# Interface mutations in a minibinder against aspartate ammonia-lyase

The target was a bacterial aspartate ammonia-lyase.

Target sequence: MNLDKTQIGLAGEYYVLAQLTARGYIATLTLGNTKGIDILVTNQEINKFFKVEVKTTTNPHKIEKLFSDKPAFHWTMSKKHEDIKDSNLIYCFVLIENAGIMPKFYLVPSLAVAEYVKWQHEHWISTRPGVMKETSMRKFRIEMDDPNNYLDNWEIFK

Starting binder sequence: SREKGKKILVKMLDGGADVDEIYDMYLKVAKRSPKLGKIYVKVIEHYYDNEHLDASQVIEAVGKAYPKEISALLKLIAALQ

Predicted starting complex, target first:
């Protein structure tokens, strides 16, 4: 699949919007300048709202031995994500493997993302001193066997 | 060539290269030219700070500010192959 980053991001957002709507939530895309929040979600049954940030990748899994002996999927993140700890903010990590196949959806609380992103950078720079330790470069990783049960964790909105 | 270096850097970044792979390229570049090592870091920071930009767009943006340096960086990356 040969889509640019904008197309991949839009596809992911549309998939997540459709998934939420099909499950009976009121879900609305935000305006394009609202960084870190792509979808607003209301669960009317419990009068609760959520903010969703969608991160989409088409990249294959890999083994990155510094972080795990297991193959994992990965999403590009930034330093700012270390500091975003909002109980109403949910990340949806989307994996699009093929346009004709339903994507995989991983639902993750913002606290868990923040903790992982901070840990992976601190762990990495412990082995790599130098000028790049101050970069914004971060990643979030989910091992293919999904030990935290993030895959299809739509119950997070209940 | 500059085009070959661009293809290598684009494949590395948009292909989801490991943080170690990105750092290893930095070490090779900075060893040959500390100045070009700084330009490489600017590309990496701009890429991760601007999640909506692909690698080609980032290279173009940095290249507008540092046209000679980005060209030299891409040629060096191609030569390190």
């Amino acid at each position: 699949m040969n889509l640019d980053k904008t197309q991949i991001g839009l596809a992911g957002e549309y998939y997540v919007l459709a998934q939420l709507t099909a499950r009976g939530y009121i879900a609305t895309l935000t305006l394009g300048n609202t960084k870190g929040i792509d979808i607003l979600v209301t669960n009317q049954e419990i009068n609760k709202f959520f903010k969703v940030e969608v991160k989409t990748t088409t990249n294959p899994h890999k083994i990155e031995k510094l972080f795990s002996d297991k193959p994992a999927f990965h999403w590009t993140m930034s330093k700012k994500h270390e500091d975003i700890k909002d109980s109403n903010l949910i990340y949806c990590f989307v994996l699009i493997e093929n346009a004709g196949i339903m994507p995989k959806f991983y639902l993750v609380p913002s606290l868990a993302v923040a903790e992982y992103v901070k840990w992976q950078h601190e762990h990495w720079i412990s082995t790599r001193p130098g000028v790049m330790k101050e970069t914004s470069m971060r990643k979030f990783r989910i091992e293919m066997d999904d030990p935290n049960n993030y895959l299809d964790n739509w119950e997070i909105f209940k | 060539s500059r085009e070959k270096g661009k293809k290598i850097l684009v494949k590395m970044l948009d292909g989801g290269a490991d943080v170690d792979e990105i750092y290893d390229m930095y070490l090779k570049v900075a060893k040959r030219s500390p100045k070009l090592g700084k330009i490489y870091v600017k590309v990496i920071e701009h890429y991760y700070d601007n999640e909506h930009l692909d690698a080609s767009q980032v290279i173009e943006a940095v290249g507008k500010a540092y046209p000679k340096e980005i060209s030299a960086l891409l040629k060096l990356i191609a030569a390190l192959q």

All structures and binding effects described here were predicted by computation, and none was measured.

## The central contacts of helices 2 and 3

The first variant combined V19W and I22R in binder helix 2. V19 had rested against target F67, W124 and M137, and I22 had also touched M137. The variant was predicted to bind far worse than the starting sequence, which remained the working design. No reliable bound structure emerged. A bulky indole and a charged arginine may both have suited this nonpolar patch poorly, but their effects could not be separated.

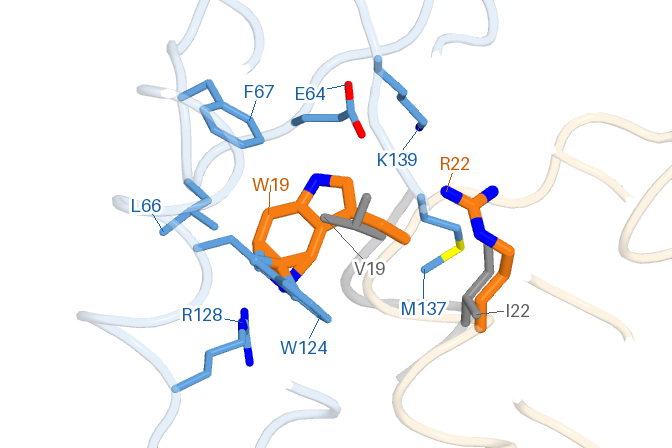
Binder mutations V19W and I22R, with old side chains in gray, new ones in orange and target residues, including F67, W124 and M137, in blue. Dashes in these pictures mark polar contacts in a single prediction; the discussion ignores those that don't recur across predictions.

In helix 3, Y48W replaced a tyrosine that lay against target T76, S136 and M137. This variant was predicted to bind worse. The tryptophan touched T76, M137 and K139 and formed hydrogen bonds to the target backbone at M77 and R138. The larger ring may have fitted less comfortably, although the contacts alone did not explain the loss.

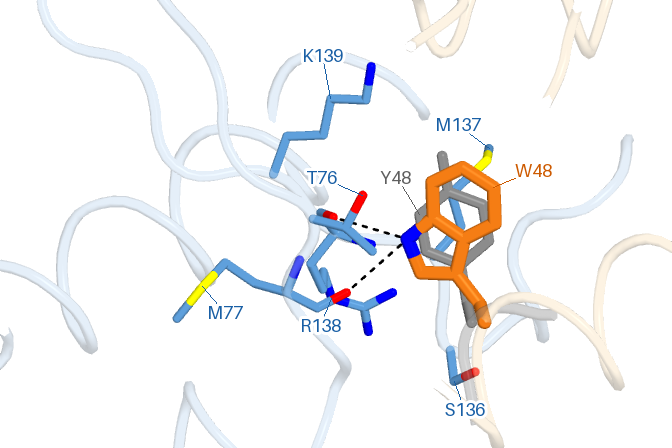
Y48W beside target T76, M77, M137 and R138.

D20R and D49T were tested together. Binder D20 had formed a hydrogen bond to target W124 and a salt bridge with R128, while binder D49 had hydrogen-bonded to target S136. Predicted binding was far worse. The new arginine lay against R128, replacing an attraction with a pairing of positive charges, and the threonine only grazed target S78 and S136. Charge reversal was a plausible cause, though the lost bond at position 49 may have contributed.

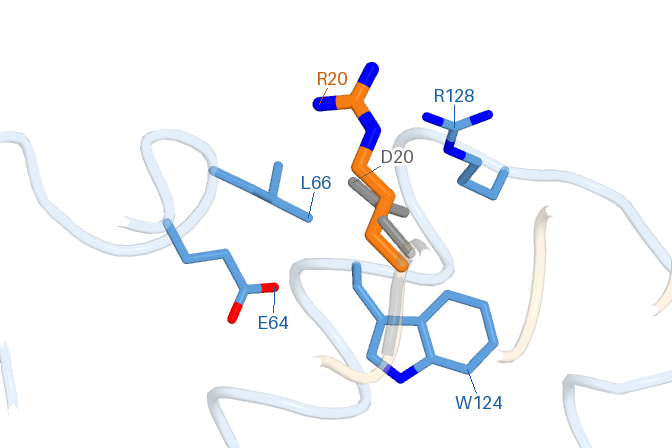
D20R with target W124 and R128.

Y48F removed only the hydroxyl from the tyrosine that contacted target T76, S136 and M137. The variant was predicted to bind about as well as the working design and was not adopted. Phenylalanine kept the contacts with T76 and M137 and reached target K139, suggesting that the hydroxyl contributed little.

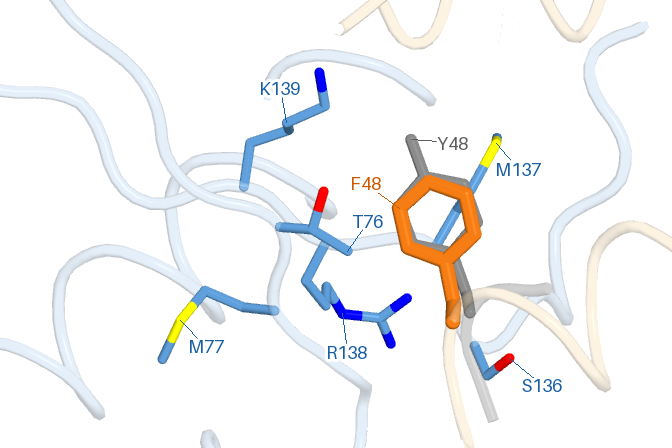
Y48F among target T76, M137 and K139.

Y48I exchanged the same ring, on target T76, S136 and M137, for a branched aliphatic side chain. The prediction was for worse binding. Isoleucine touched target S78 and M137 but no longer T76, and binder D49 lost its hydrogen bond to S136. Set beside the phenylalanine variant, this suggested that a flat ring covered the surface better.

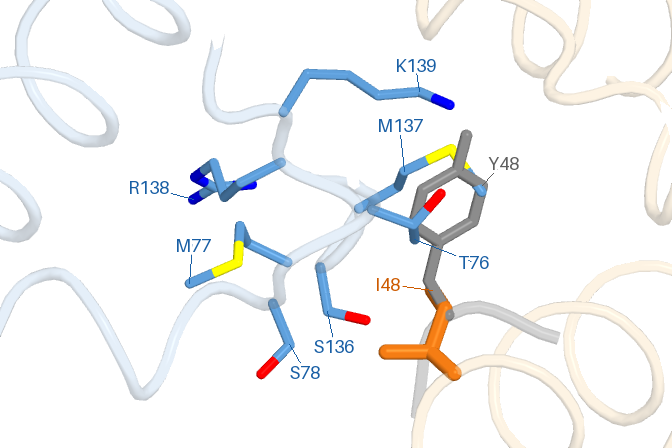
Y48I near target T76, S78 and M137.

I22K put a lysine in place of the helix 2 isoleucine that leaned on target M137. This single mutation was predicted to make binding far worse, and the binder could not be placed on the target with confidence. A charge was probably costly at a site that had paired nonpolar side chains. The same problem could have affected the earlier variant containing I22R.

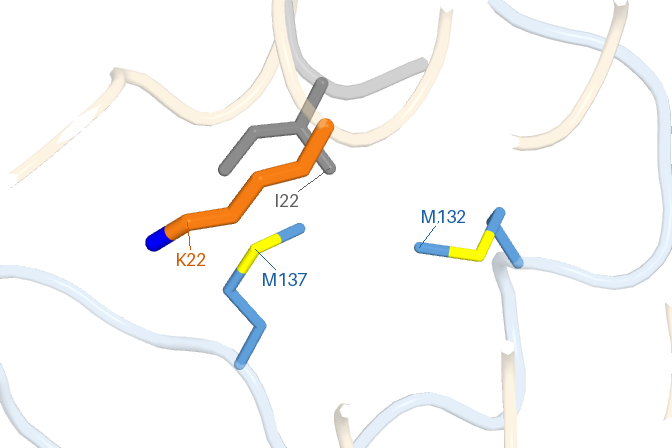
I22K with target M132 and M137.

## The flanking loops and adjoining helices

E51D shortened an acidic side chain in the loop after helix 3, where the glutamate had formed a salt bridge with target K55 while lying near the negative charge of target E53. The variant was predicted to bind better and became the working design. Aspartate kept both charge relationships. Elsewhere, binder I44 gained contact with target M137 and binder Y48 with target R138, while the backbone of binder L53 lost its hydrogen bond to target K5. The shorter side chain may have let helix 3 settle more closely without giving up the salt bridge.

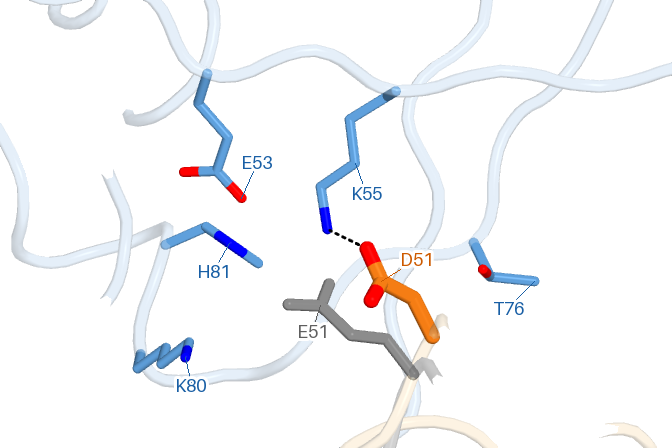
E51D beside target E53 and K55.

On this background, I22G was paired with E45F. The isoleucine had touched target M137, and the glutamate, in helix 3, had touched target T135. The pair was predicted to bind far worse and yielded no dependable model of the complex. Glycine removes the nonpolar side chain and tends to destabilize helices, which could account for the result, but a penalty from the phenylalanine could not be excluded.

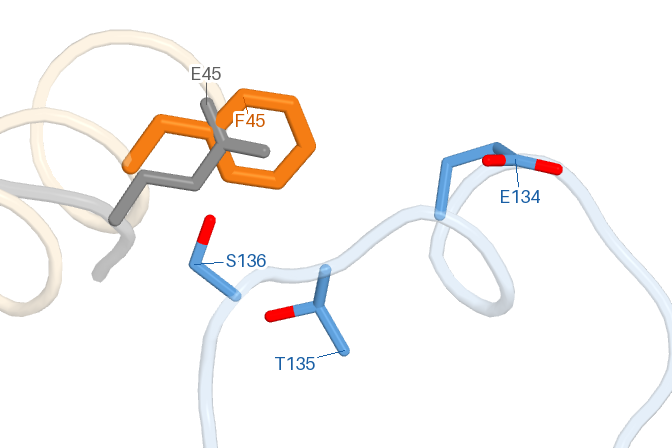
E45F near target E134, T135 and S136.

D18N and D51N converted an acid to an amide in each flanking loop. Binder D18 had lain against the similarly charged target E64, and binder D51 had paired with target K55 near target E53. Binding was predicted to be worse. N18 still touched E64, whereas N51 made only marginal contact with the target. Loss of the K55 salt bridge probably outweighed any relief of repulsion, although neither mutation was tested alone.

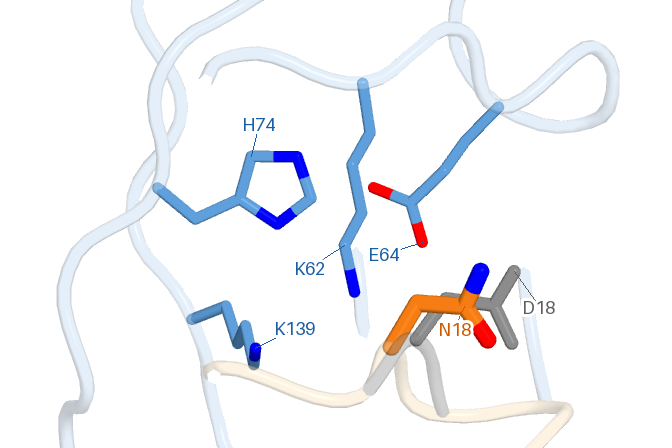
D18N with target K62 and E64.

V19N introduced a polar side chain at the start of helix 2, where valine had contacted target F67, W124 and M137. Predicted binding was essentially unchanged, and valine was retained. The asparagine lost F67 but kept W124 and M137 and hydrogen-bonded to target R141. The new polar contact may have offset the reduced nonpolar packing.

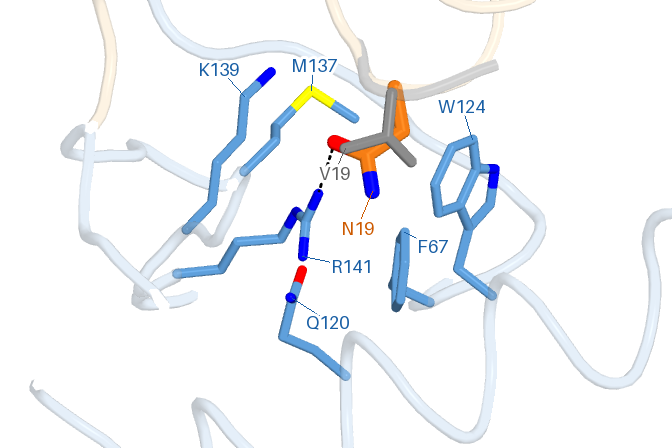
V19N among target F67, W124, M137 and R141.

Y48L replaced the helix 3 tyrosine, which in the working design now touched target T76, M137 and R138. The leucine variant was predicted to bind worse. Its side chain met target S78, S136 and M137 and, like isoleucine, lost T76. This supported a preference for an aromatic ring of moderate size, since tryptophan had reached T76 and still fared poorly.

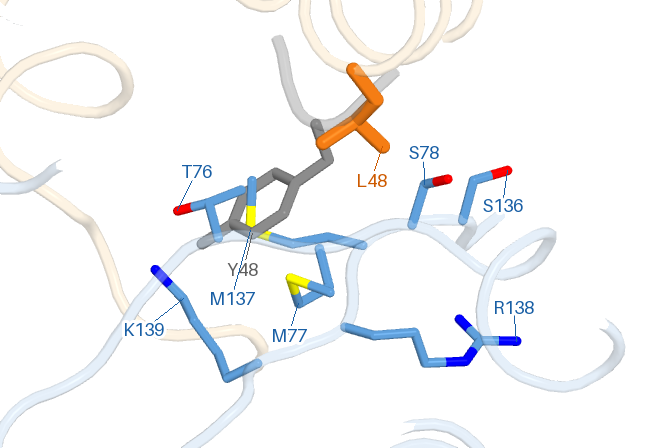
Y48L beside target T76, S78, S136 and M137.

V19D placed a negative charge at the valine site against target F67, W124 and M137. The variant was predicted to bind about equally well and was not carried forward. Aspartate stayed in contact with W124 and M137 and formed salt bridges with target K139 and R141. Position 19 thus appeared to lie at the rim of the nonpolar patch, where basic neighbours could compensate for a small polar or acidic residue.

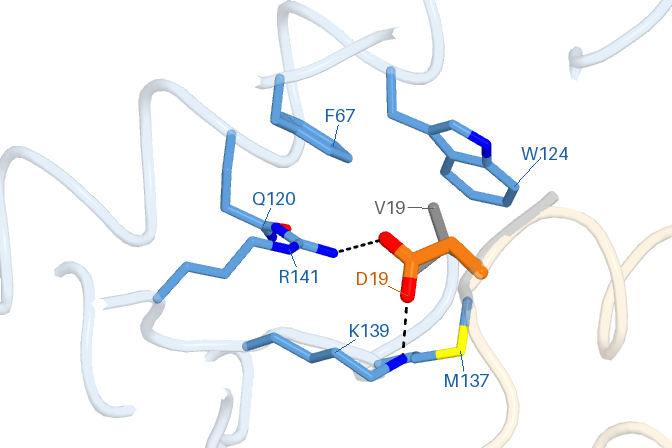
V19D with target W124, M137, K139 and R141.

G15Y and G16T added side chains where helix 1 turned into the following loop. G15 had only brushed target N59, while the backbone of G16 had hydrogen-bonded to target K62 and K139. Far worse binding was predicted. The Y15 backbone bonded to N59, but T16 lost the bonds made by glycine, and binder D18 and V19 lost contact with target E64 and F67, respectively. The turn may have needed the small size or backbone freedom of glycine at one or both positions.

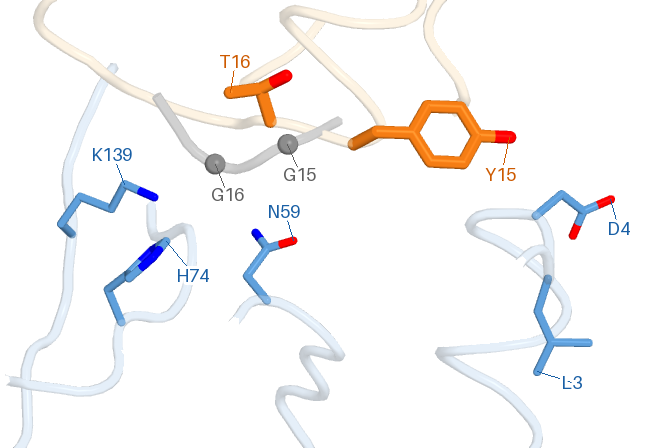
G15Y and G16T near target N59, H74 and K139.

D18T was combined with E45D. Binder D18 had sat against the like charge of target E64, and binder E45 had rested on target T135. This variant was predicted to bind better, and both mutations joined E51D in the working design. T18 touched target K62 and E64 without the charge repulsion. D45 lay against target T135 and S136 and hydrogen-bonded to both, with main-chain atoms also taking part in the bonds to S136. Either the relief of repulsion or the new bond network could have produced the gain, and their shares were not resolved.

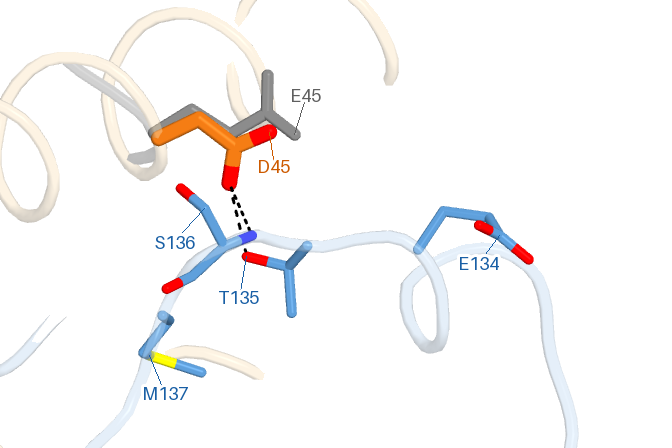
E45D beside target T135 and S136.

T18S removed a methyl group from the new threonine, which contacted target K62 and E64. The change left predicted binding about the same, so threonine stayed. Serine touched only E64, and the backbone of binder G16 lost its hydrogen bond to K62. These contacts with K62 therefore seemed to matter little in this background.

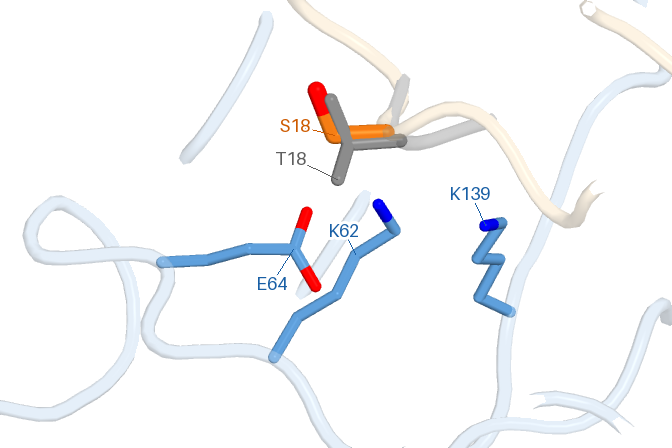
T18S with target K62, E64 and K139.

## Helix 3 and the margins of the interface

D45E restored the original glutamate, and Y47L accompanied it. Binder D45 had hydrogen-bonded to target T135 and S136, and binder Y47 to target K5. The variant was predicted to bind worse than the working design. Glutamate merely rested on T135, and leucine scarcely reached K5. The result was consistent with the shorter acid being better placed for hydrogen bonding, although the change at position 47 may have shared the cost.

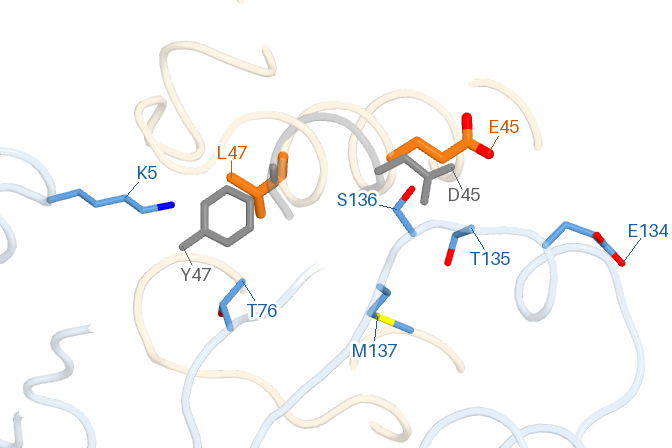
D45E and Y47L with target K5, T135 and S136.

N50D added a negative charge to the loop after helix 3, at a residue that had made only glancing contact with target K5. No appreciable change in binding was predicted, and the mutation was not kept. The aspartate also made little contact with K5 and was presumably too distant for a useful salt bridge.

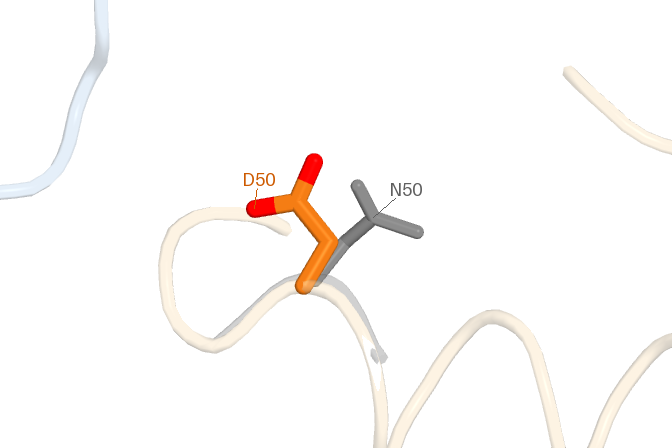
N50D, with no target residue near enough to be drawn.

Y26H and Y47F altered a tyrosine in each of helices 2 and 3. Y26 had lain against target V131 and M132, and Y47 had hydrogen-bonded to target K5. The variant was predicted to bind much like the working design, which was retained. Histidine preserved the V131 and M132 contacts, while phenylalanine lost the bond to K5. That bond appeared dispensable, which pointed tentatively to D45E in the earlier pairing with Y47L, though leucine had also removed the ring.

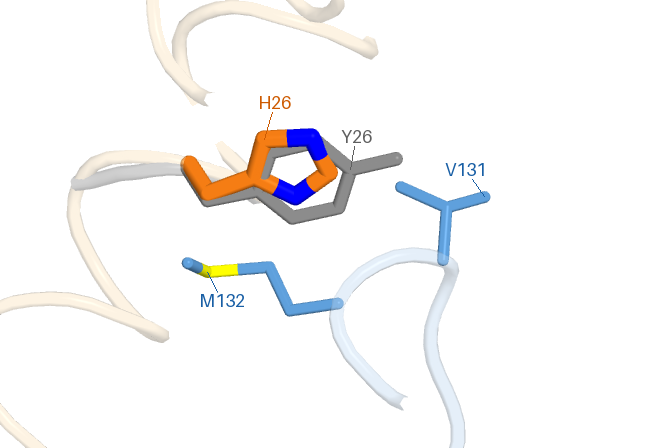
Y26H beside target V131 and M132.

Y26L substituted an aliphatic side chain for the tyrosine on target V131 and M132. Predicted binding was again about the same, and the tyrosine was kept. Leucine touched M132 but not V131, suggesting that neither an aromatic ring nor the V131 contact was essential here.

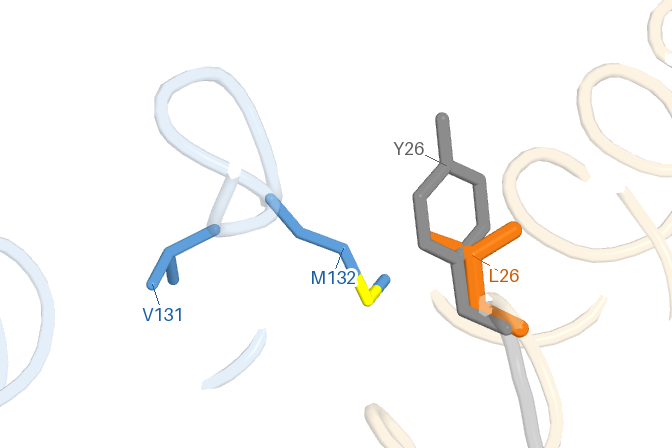
Y26L with target V131 and M132.

## The interface as a whole

The best design carried D18T, E45D and E51D. It was predicted to bind far better than the starting sequence, and its interface was modelled with confidence.

Final binder sequence: SREKGKKILVKMLDGGATVDEIYDMYLKVAKRSPKLGKIYVKVIDHYYDNDHLDASQVIEAVGKAYPKEISALLKLIAALQ

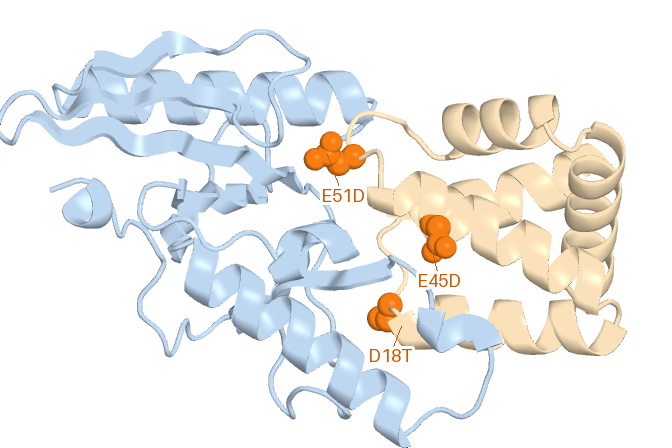
The whole final complex, with the target in pale blue, the binder in pale orange and the side chains changed by D18T, E45D and E51D as orange spheres.

The predictions favored a nonpolar center built around target M137, with isoleucine at binder position 22 and tyrosine or phenylalanine at position 48, where the ring also reached target T76. Position 19 accepted valine, or an asparagine or aspartate able to engage target R141. Binder Y23 lay against target W124, R128 and M132 but was never varied.

Around this center, the favored designs had short acidic side chains with specific partners: binder D20 with target W124 and R128, binder D45 with target T135 and S136, binder D49 with target S78 and S136, and binder D51 with target K55. They also had a small neutral residue, threonine or serine, at position 18 beside target E64, and they kept the glycines at 15 and 16. Among these preferences, only aspartate over glutamate at 51 was isolated by a single mutation. Positions 26, 47 and 50 were more permissive, accepting histidine or leucine, phenylalanine, and aspartate, respectively.

The predictions argued directly against lysine at 22 and against tryptophan, isoleucine or leucine at 48. With the lesser certainty of paired mutations, they also disfavored arginine or glycine at 22, a bulky ring at 19, a positive charge facing target R128, added side chains in the glycine turn, and loss of the acid that paired with target K55.